Side-chain changes in an antibody Fv modelled against RaiA

The surface that the binder covers on RaiA, a bacterial ribosome-associated translation inhibitor, is formed by parts of two helices and the loops leading into them. It mixes acidic and small polar side chains with an exposed leucine and tyrosine. All structures and outcomes described here are computed, and none has been measured.

Target sequence: MAIQIHAKGLTLLDEEKAHAQEKAERILHLSKNAESNESVKVKFEIDKEQGEDKQHQFTCTITLDLPGKVLRAESHNSGVYSAIDDASKKMKAQFQKEKGKGKHM

Starting Fv: VH: EVQLQQSGPELVKPGASVKISCKASGYTFTYDSINWVKQSHGKNLEWIGLISLGNGVTRYNQKFKGKATLTVDKSSRTAYMELLSLTSEDSAVYYCARARGPPGRLLVWGAGTTVTVSS VL: DIQMTQTTSSLSASLGDRVTISCRASQDVSDYLHWYQQKPDGTVNLLIFYADELQSGVPSRFSGSGSGTDYSLTISNLEQEDIATYFCQQLNSFPYTFGGGTKLEIK

Backbone model:
């Protein structure tokens, strides 16, 4: 409901789903601590790309729905776990930058 | 504590099939996968593939597609690997190993099942 | 497939020595690299996960290092029980591949 994990081009293993779930829960926790009682949603989309580029075969896209704005981060890697981890790092960085804009530069 | 009990040694003829079992004992079944590893000549390790114990999803090393088939029986907490059309090149020790947590750490290994293919 | 190379297939050392076992990947594995110990009786133990994290219950004389394509396992203060074959394995990309192993013997 607040966390959605979707895949295209592959069926995720339970351990891959659990890894994405854990990362999503940490992002949601940070966002809810910063947003008082408002609905916050996070979606992970893991896609296996068609083609021969094995180093960028997997894409993880994270969408963070905040009150009044949407943040989006994306990664391309050769493995599912590294795609999830890189996108998660990018999303955390974007969220912290957006939070700093609301107070000062 | 998780333990893996593998079926006993198999002596089989070329062209036959064999089905090796790997029974998991322990508490939680939902996030684990069973990985299968071939050890040739007492040294070389090759990852065959895995099966998720929760949803039955499989991933295979392309080298073993058509040779190995991975299944799971959730009610008996047992994973199986069937090896088809055996040749002398299939003679090896076959391990199952339970991966827990992401990424899949092969934390618990079975004792291995020796398969000997002889004419 | 990512190939994992352990160039040293066999290594002899004395009790109390420090030894280092190398593992090289054919492409970046982003620290998704584990080290296993296979005892002479066939028992396999996980030693190090994520390149440098020590598995619970493993003696602190074992350590891992490296990044990208180059990884190492170091055993300090070598003990008799460390007689084994050591394998690296990458888990960045399917198929998960192993190094060829390094057999450690005590002189």
């Amino acid at each position: 409901m607040a966390i959605q994990i979707h895949a295209k081009g592959l069926t995720l293993l339970d351990e891959e789903k659990a890894h994405a779930q854990e990362k999503a829960e940490r992002i949601l926790h940070l966002s809810k601590n910063a947003e008082s009682n408002e609905s916050v949603k996070v979606k992970f989309e893991i896609d296996k790309e068609q083609g021969e580029d094995k180093q960028h075969q997997f894409t993880c896209t994270i969408t963070l729905d905040l009150p009044g704005k949407v943040l989006r981060a994306e990664s391309h890697n050769s493995g599912v776990y590294s795609a999830i981890d890189d996108a998660s790092k990018k999303m955390k960085a974007q969220f912290q930058k957006e939070k700093g804009k609301g107070k000062h530069m | 504590e998780v333990q893996l009990q593998q079926s006993g040694p198999e002596l089989v003829k070329p062209g036959a099939s064999v089905k090796i079992s790997c029974k998991a004992s322990g508490y939680t079944f939902t996030y684990d996968s069973i990985n299968w590893v071939k050890q040739s000549h007492g040294k070389n390790l090759e990852w065959i593939g895995l099966i998720s114990l929760g949803n039955g999803v499989t991933r295979y090393n392309q080298k073993f597609k058509g040779k190995a088939t991975l299944t799971v029986d959730k009610s008996s907490r047992t994973a199986y690997m069937e090896l088809l059309s055996l040749t002398s090149e299939d003679s090896a020790v076959y391990y199952c190993a339970r991966a827990r947590g992401p990424p899949g750490r092969l934390l618990v290994w079975g004792a291995g099942t020796t398969v000997t293919v002889s004419s | 497939d990512i190939q994992m190379t352990q160039t040293t297939s066999s290594l002899s050392a004395s009790l109390g020595d420090r030894v280092t076992i190398s593992c090289r990947a054919s492409q970046d594995v982003s620290d998704y690299l584990h080290w296993y110990q296979q005892k002479p009786d066939g028992t396999v133990n996980l030693l190090i996960f994520y390149a440098d994290e020590l598995q619970s219950g493993v003696p602190s004389r074992f350590s891992g290092s490296g990044s990208g394509t180059d990884y190492s396992l170091t055993i300090s203060n070598l003990e008799q029980e460390d007689i084994a074959t050591y394998f690296c394995q990458q888990l960045n990309s399917f198929p998960y591949t192993f190094g060829g192993g390094t057999k450690l013997e005590i002189k």

Numbering runs sequentially along each chain. Binder residues are marked HC (heavy chain) or LC (light chain), and unmarked residues belong to the target. At the start, the HC loops cover the stretch from Thr11 to His19 and reach Tyr81, while the LC loops meet Ser78, Tyr81, Ser82 and Asp85. Each variant is made from, and compared with, the best design so far, called the reference.

The first variant combines HC V57L with LC Y32R. HC Val57, in CDR-H2, packs against Thr11 and Leu13, while LC Tyr32, in CDR-L1, rests on Tyr81 and Ser82 and hydrogen-bonds to Asp85. The variant ranks far worse, and its position on the target is uncertain. Arginine could in principle pair with Asp85 but may replace the ring's packing poorly, or the larger leucine may fit badly.

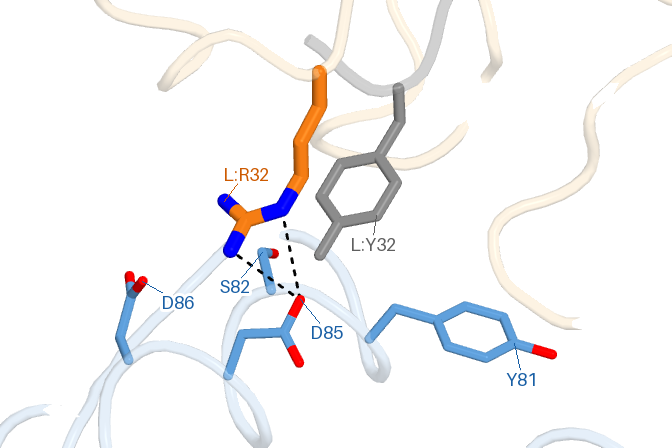
LC Y32R near Tyr81, Ser82 and Asp85, with the old side chain gray, the new one orange and target residues blue. Here and below, any dashes link polar atoms that lie close in one sampled model; the text counts only contacts that most of the models share.

HC L50H alters a CDR-H2 leucine that lies against Leu13. It ranks far worse, with no reliable placement of the binder. A flat, polar imidazole is probably a poor partner for the target's aliphatic side chain.

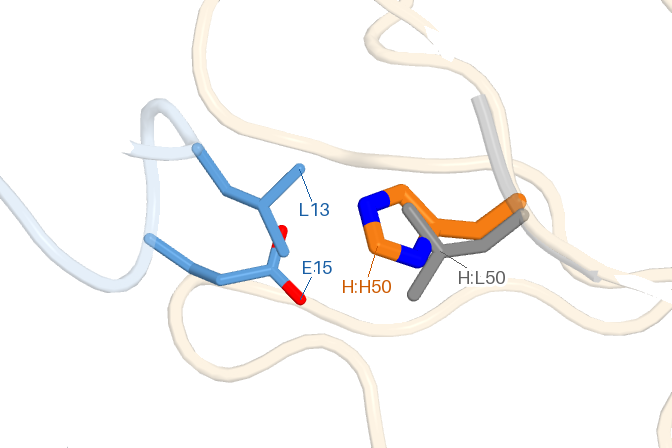
HC L50H near Leu13 and Glu15, laid onto the earlier design's pose.

HC P102V is paired with LC F94S. HC Pro102, in CDR-H3, sits against His19 and Tyr81, and LC Phe94, in CDR-L3, only grazes Leu13 and Glu16. Together they rank worse, and the docking is uncertain. Losing proline may loosen its loop, while losing phenylalanine may leave a gap, and the two effects cannot be separated.

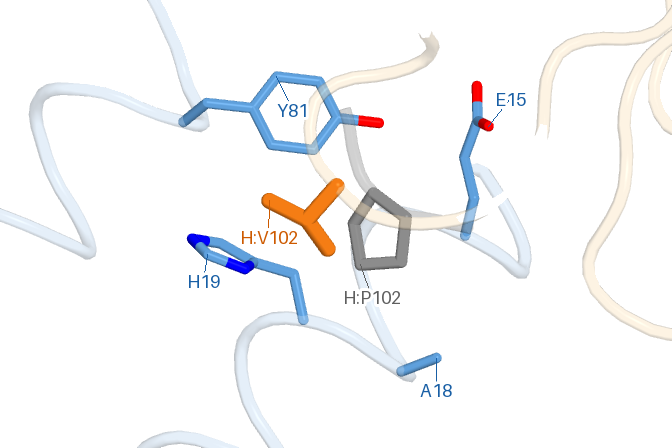
HC P102V near Glu15, Ala18, His19 and Tyr81.

HC G54N adds a side chain to a CDR-H2 position that has only slight contact with Asp14. The ranking is essentially unchanged, and the starting design remains the reference. The asparagine also just brushes Asp14, while neighbouring HC Asn55 loses its hydrogen bonds to Asp14 and the Leu12 backbone. Those bonds therefore seem to matter little.

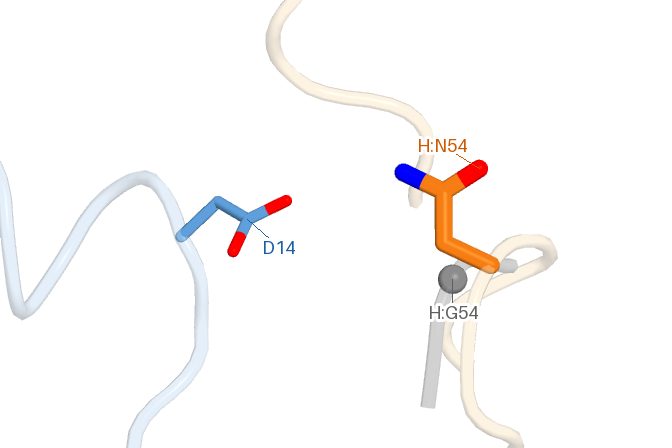
HC G54N beside Asp14, with the old binder laid onto the new pose.

HC L50R returns to the leucine facing Leu13. This variant ranks far worse and yields no dependable model of the complex. Although acidic residues lie nearby, a long, charged side chain seems ill suited to this hydrophobic contact.

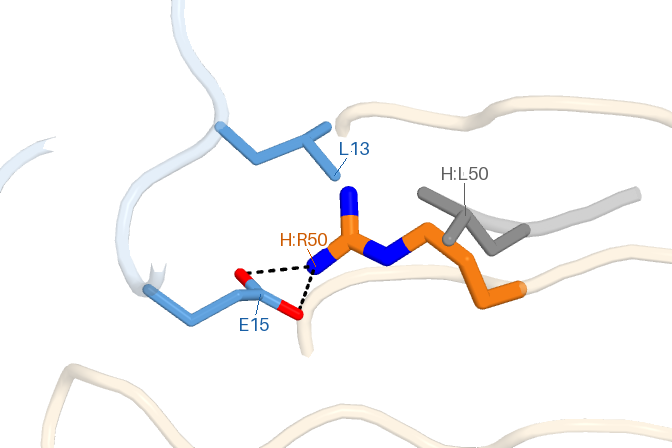
HC L50R near Leu13 and Glu15.

HC T30S and HC R100Y are made together. HC Thr30, in CDR-H1, lightly touches Asp14, and HC Arg100, in CDR-H3, has no consistent target contact. The pair ranks better and becomes the reference. Neither new residue engages the target any more than the old one. Elsewhere, HC Pro102 gains packing on Ala18 and LC Tyr32 a hydrogen bond to His19, while HC Asn55 again loses its hydrogen bonds. The benefit may come indirectly through loop positioning, and cannot be assigned to either change.

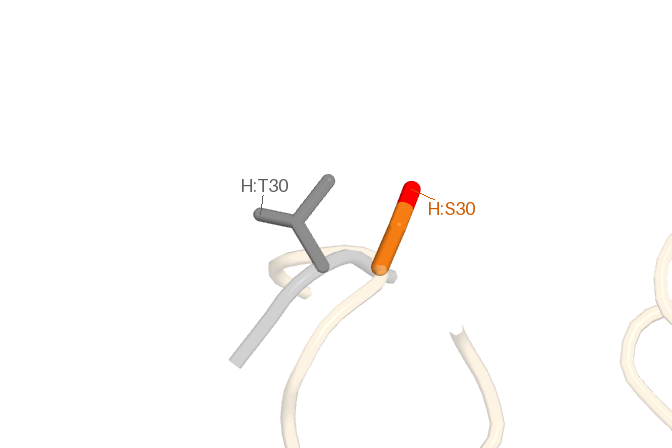
HC T30S, with the old binder laid onto the new pose and no target residue close enough to draw.

LC N92Q lengthens a CDR-L3 amide that, in the reference, hydrogen-bonds to Ser82. It ranks better and is carried forward. LC Gln92 bonds to Asn77 and Ser78 as well as Ser82, and LC Ser93 now packs against Ser78. The extra methylene probably lets the amide, both a donor and an acceptor, reach further into this polar cluster.

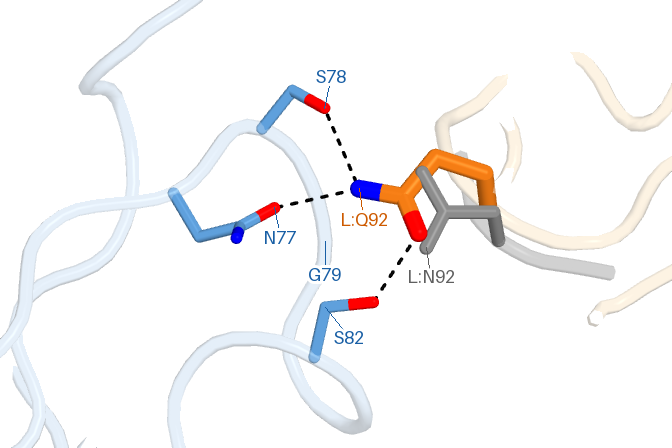
LC N92Q among Asn77, Ser78, Gly79 and Ser82.

HC Y31R and HC S33N both alter CDR-H1, where HC Tyr31 lies against Asp14 and HC Ser33 hydrogen-bonds to Glu15. The result ranks far worse, without a well-defined binding position. Placing a positive charge near acidic residues is not sufficient here. The lost ring or the larger side chain beside Glu15 could be responsible.

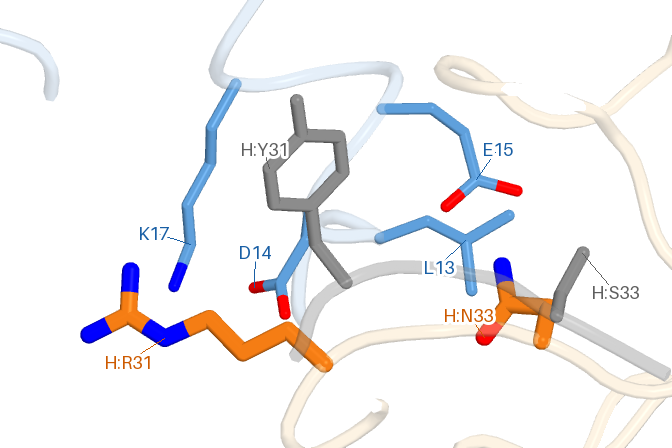
HC Y31R and HC S33N near Leu13, Asp14 and Glu15, laid onto the earlier design's pose.

HC S33T comes with LC S30I. The HC serine is the one bonded to Glu15, and the LC serine, in CDR-L1, skims Ser82. This combination ranks far worse, and no convincing complex emerges. Threonine keeps the hydroxyl, but its methyl group may crowd the Glu15 contact. Alternatively, the branched isoleucine may sit badly beside Ser82.

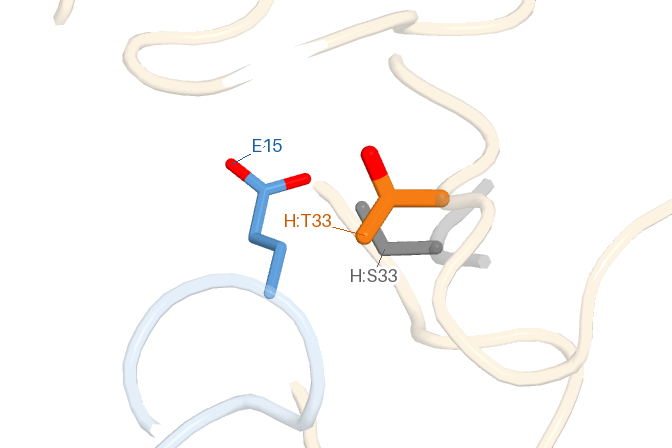
HC S33T beside Glu15.

HC Y31D replaces the ring on Asp14, while LC Q92N shortens the amide bonded to Asn77, Ser78 and Ser82. The variant ranks worse. HC Asp31 makes no lasting contact, plausibly because it is short and repelled by Asp14. LC Asn92 keeps Ser78 and Ser82 but misses Asn77. The hydrogen bond from LC Gln27 to Gln55 and the packing of LC Ser93 on Ser78 also disappear. The earlier gain from glutamine suggests that its reversal contributes.

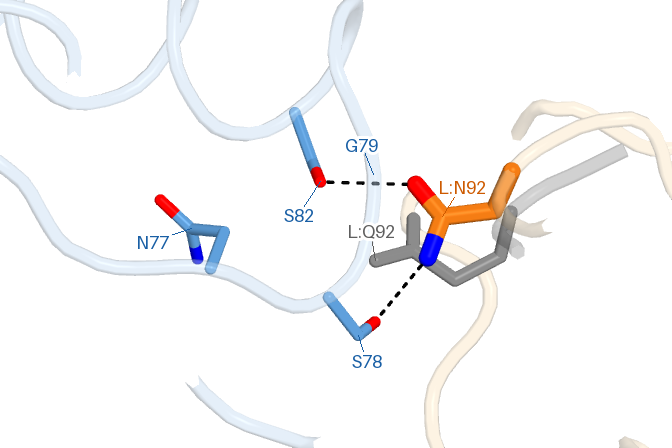
LC Q92N among Asn77, Ser78, Gly79 and Ser82.

HC S52W is combined with LC Y32R. HC Ser52, in CDR-H2, has marginal contact with Leu13 and Asp14, while LC Tyr32 packs against Tyr81 and bonds to Asp85. The design ranks far worse and cannot be placed with confidence. Tryptophan may be too large for the space. LC Y32R has now appeared in two such variants, which casts suspicion on it, although it is never tested alone.

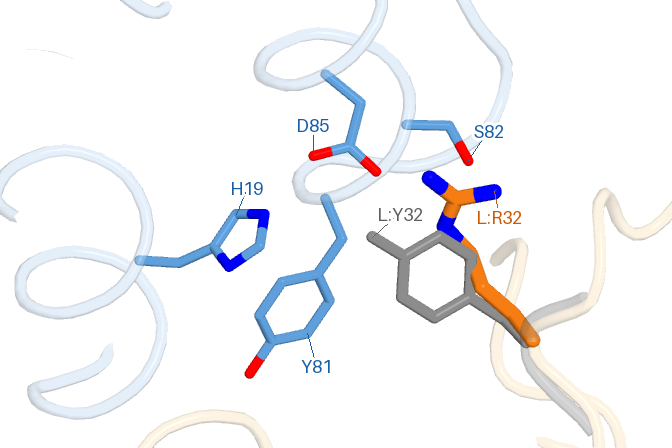
LC Y32R near His19, Tyr81, Ser82 and Asp85, laid onto the earlier design's pose.

HC L50D puts a carboxylate in place of the leucine on Leu13. It too ranks far worse, leaving the docking unresolved. Since histidine, arginine and aspartate all fare badly on their own, the likely common cause is the loss of hydrophobic packing, whatever the charge of the replacement.

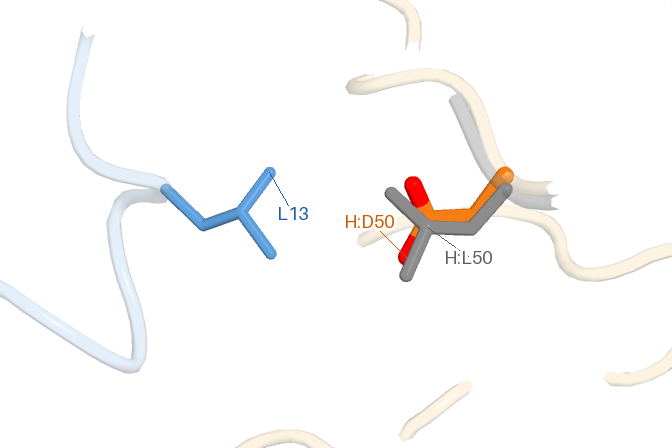
HC L50D beside Leu13, laid onto the earlier design's pose.

LC S93D changes the CDR-L3 serine resting against Ser78. The variant ranks far worse. The aspartate still packs on Ser78, and LC Tyr32 gains contact with Ser82, so the contacts do not explain the drop. Bringing a charged group into the interface may carry a desolvation cost.

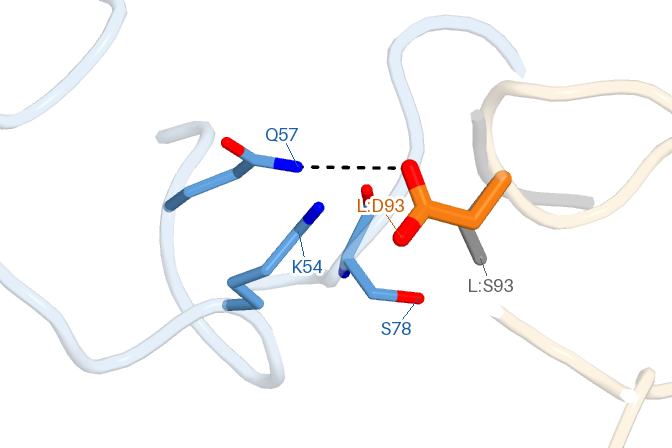
LC S93D near Lys54, Gln57 and Ser78.

LC Q92H substitutes a ring for the amide that bonds to Asn77, Ser78 and Ser82. Here the design ranks far worse. Histidine retains the bonds to Asn77 and Ser82 and packs on the latter, but loses Ser78. A rigid ring may be less able than glutamine to satisfy the whole cluster, though that loss alone hardly explains so large a fall.

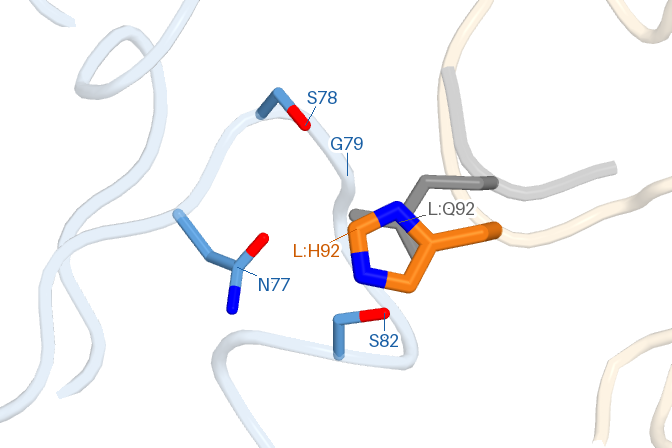
LC Q92H among Asn77, Ser78, Gly79 and Ser82.

HC G54N is revisited alongside LC S30Y. The old residues make only glancing contact, HC Gly54 with Asp14 and LC Ser30 with Ser82. The variant ranks better, and both changes enter the reference. HC Asn54 now hydrogen-bonds to Asp14, LC Tyr30 lies against Asn77 and Ser82, and HC Pro103 gains packing on Tyr81. The broad ring plausibly covers surface that serine cannot reach. HC G54N alone was neutral, but in a different background and without this bond, so either change may contribute.

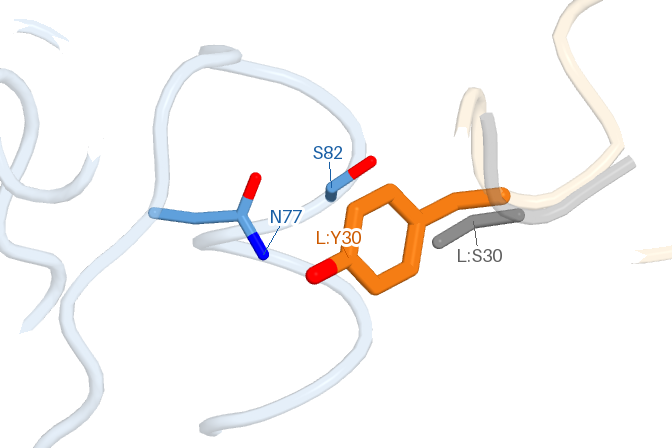
LC S30Y beside Asn77 and Ser82.

LC S93D is tried in this new background, where the serine only brushes Ser78. It ranks worse. The aspartate forms a salt bridge with Lys54, but Tyr81 loses both the packing of HC Pro103 and a hydrogen bond from the HC Gly104 backbone, and LC Gln27 loses Gln55. The ion pair may come at the price of shifting the binder. In both backgrounds, serine is preferred to aspartate.

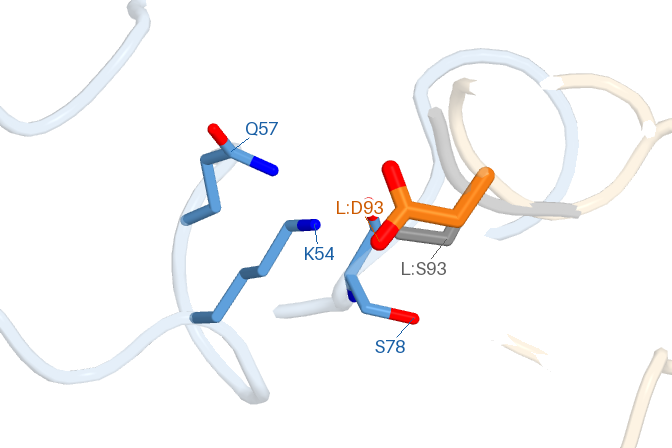
LC S93D near Lys54, Gln57 and Ser78.

The best design overall carries HC T30S, G54N and R100Y together with LC S30Y and N92Q. It ranks far better than the starting design, and its interface is predicted with confidence.

Final Fv: VH: EVQLQQSGPELVKPGASVKISCKASGYTFSYDSINWVKQSHGKNLEWIGLISLNNGVTRYNQKFKGKATLTVDKSSRTAYMELLSLTSEDSAVYYCARAYGPPGRLLVWGAGTTVTVSS VL: DIQMTQTTSSLSASLGDRVTISCRASQDVYDYLHWYQQKPDGTVNLLIFYADELQSGVPSRFSGSGSGTDYSLTISNLEQEDIATYFCQQLQSFPYTFGGGTKLEIK

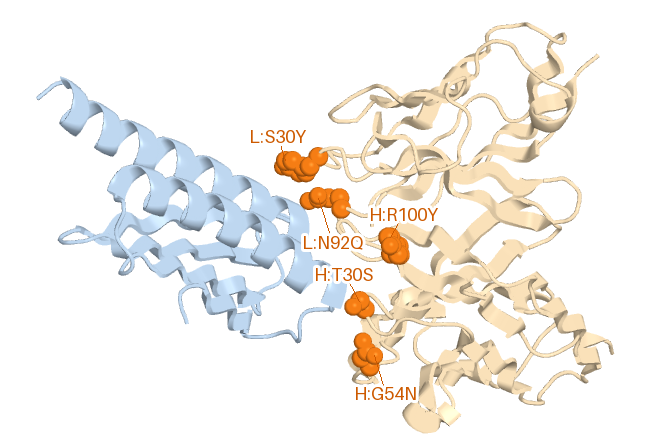
The final complex, with the target pale blue, the binder pale orange and side chains that differ from the start as orange spheres.

Against this target, the predictions favor a hydrophobic contact surrounded by well-placed polar groups. Leu13 is covered by HC Leu50, Val57 and Arg59, and the evidence is clearest for keeping leucine at HC position 50. The adjacent acidic residues are met by hydrogen bonds from HC Asn54 to Asp14 and HC Ser33 to Glu15, and by a salt bridge from HC Arg59 to Glu16. HC Tyr31 packs along Asp14, Glu15 and Ala18, and HC Pro102 against Ala18 and His19.

Around the other helix, the models favor rings and a long, neutral amide. HC Pro103 and LC Tyr32 pack on Tyr81, with LC Tyr32 also bonding to Asp85. LC Tyr30 covers Asn77 and Ser82, and glutamine at LC position 92 suits Asn77, Ser78 and Ser82 better than asparagine or histidine does.

The predictions disfavor polar or charged residues at HC position 50 and aspartate at LC position 93, even when it forms a salt bridge. Less certainly, because these changes were only made in pairs, they argue against exchanging HC Tyr31 or LC Tyr32 for charged residues, enlarging HC Ser33 or replacing HC Pro102.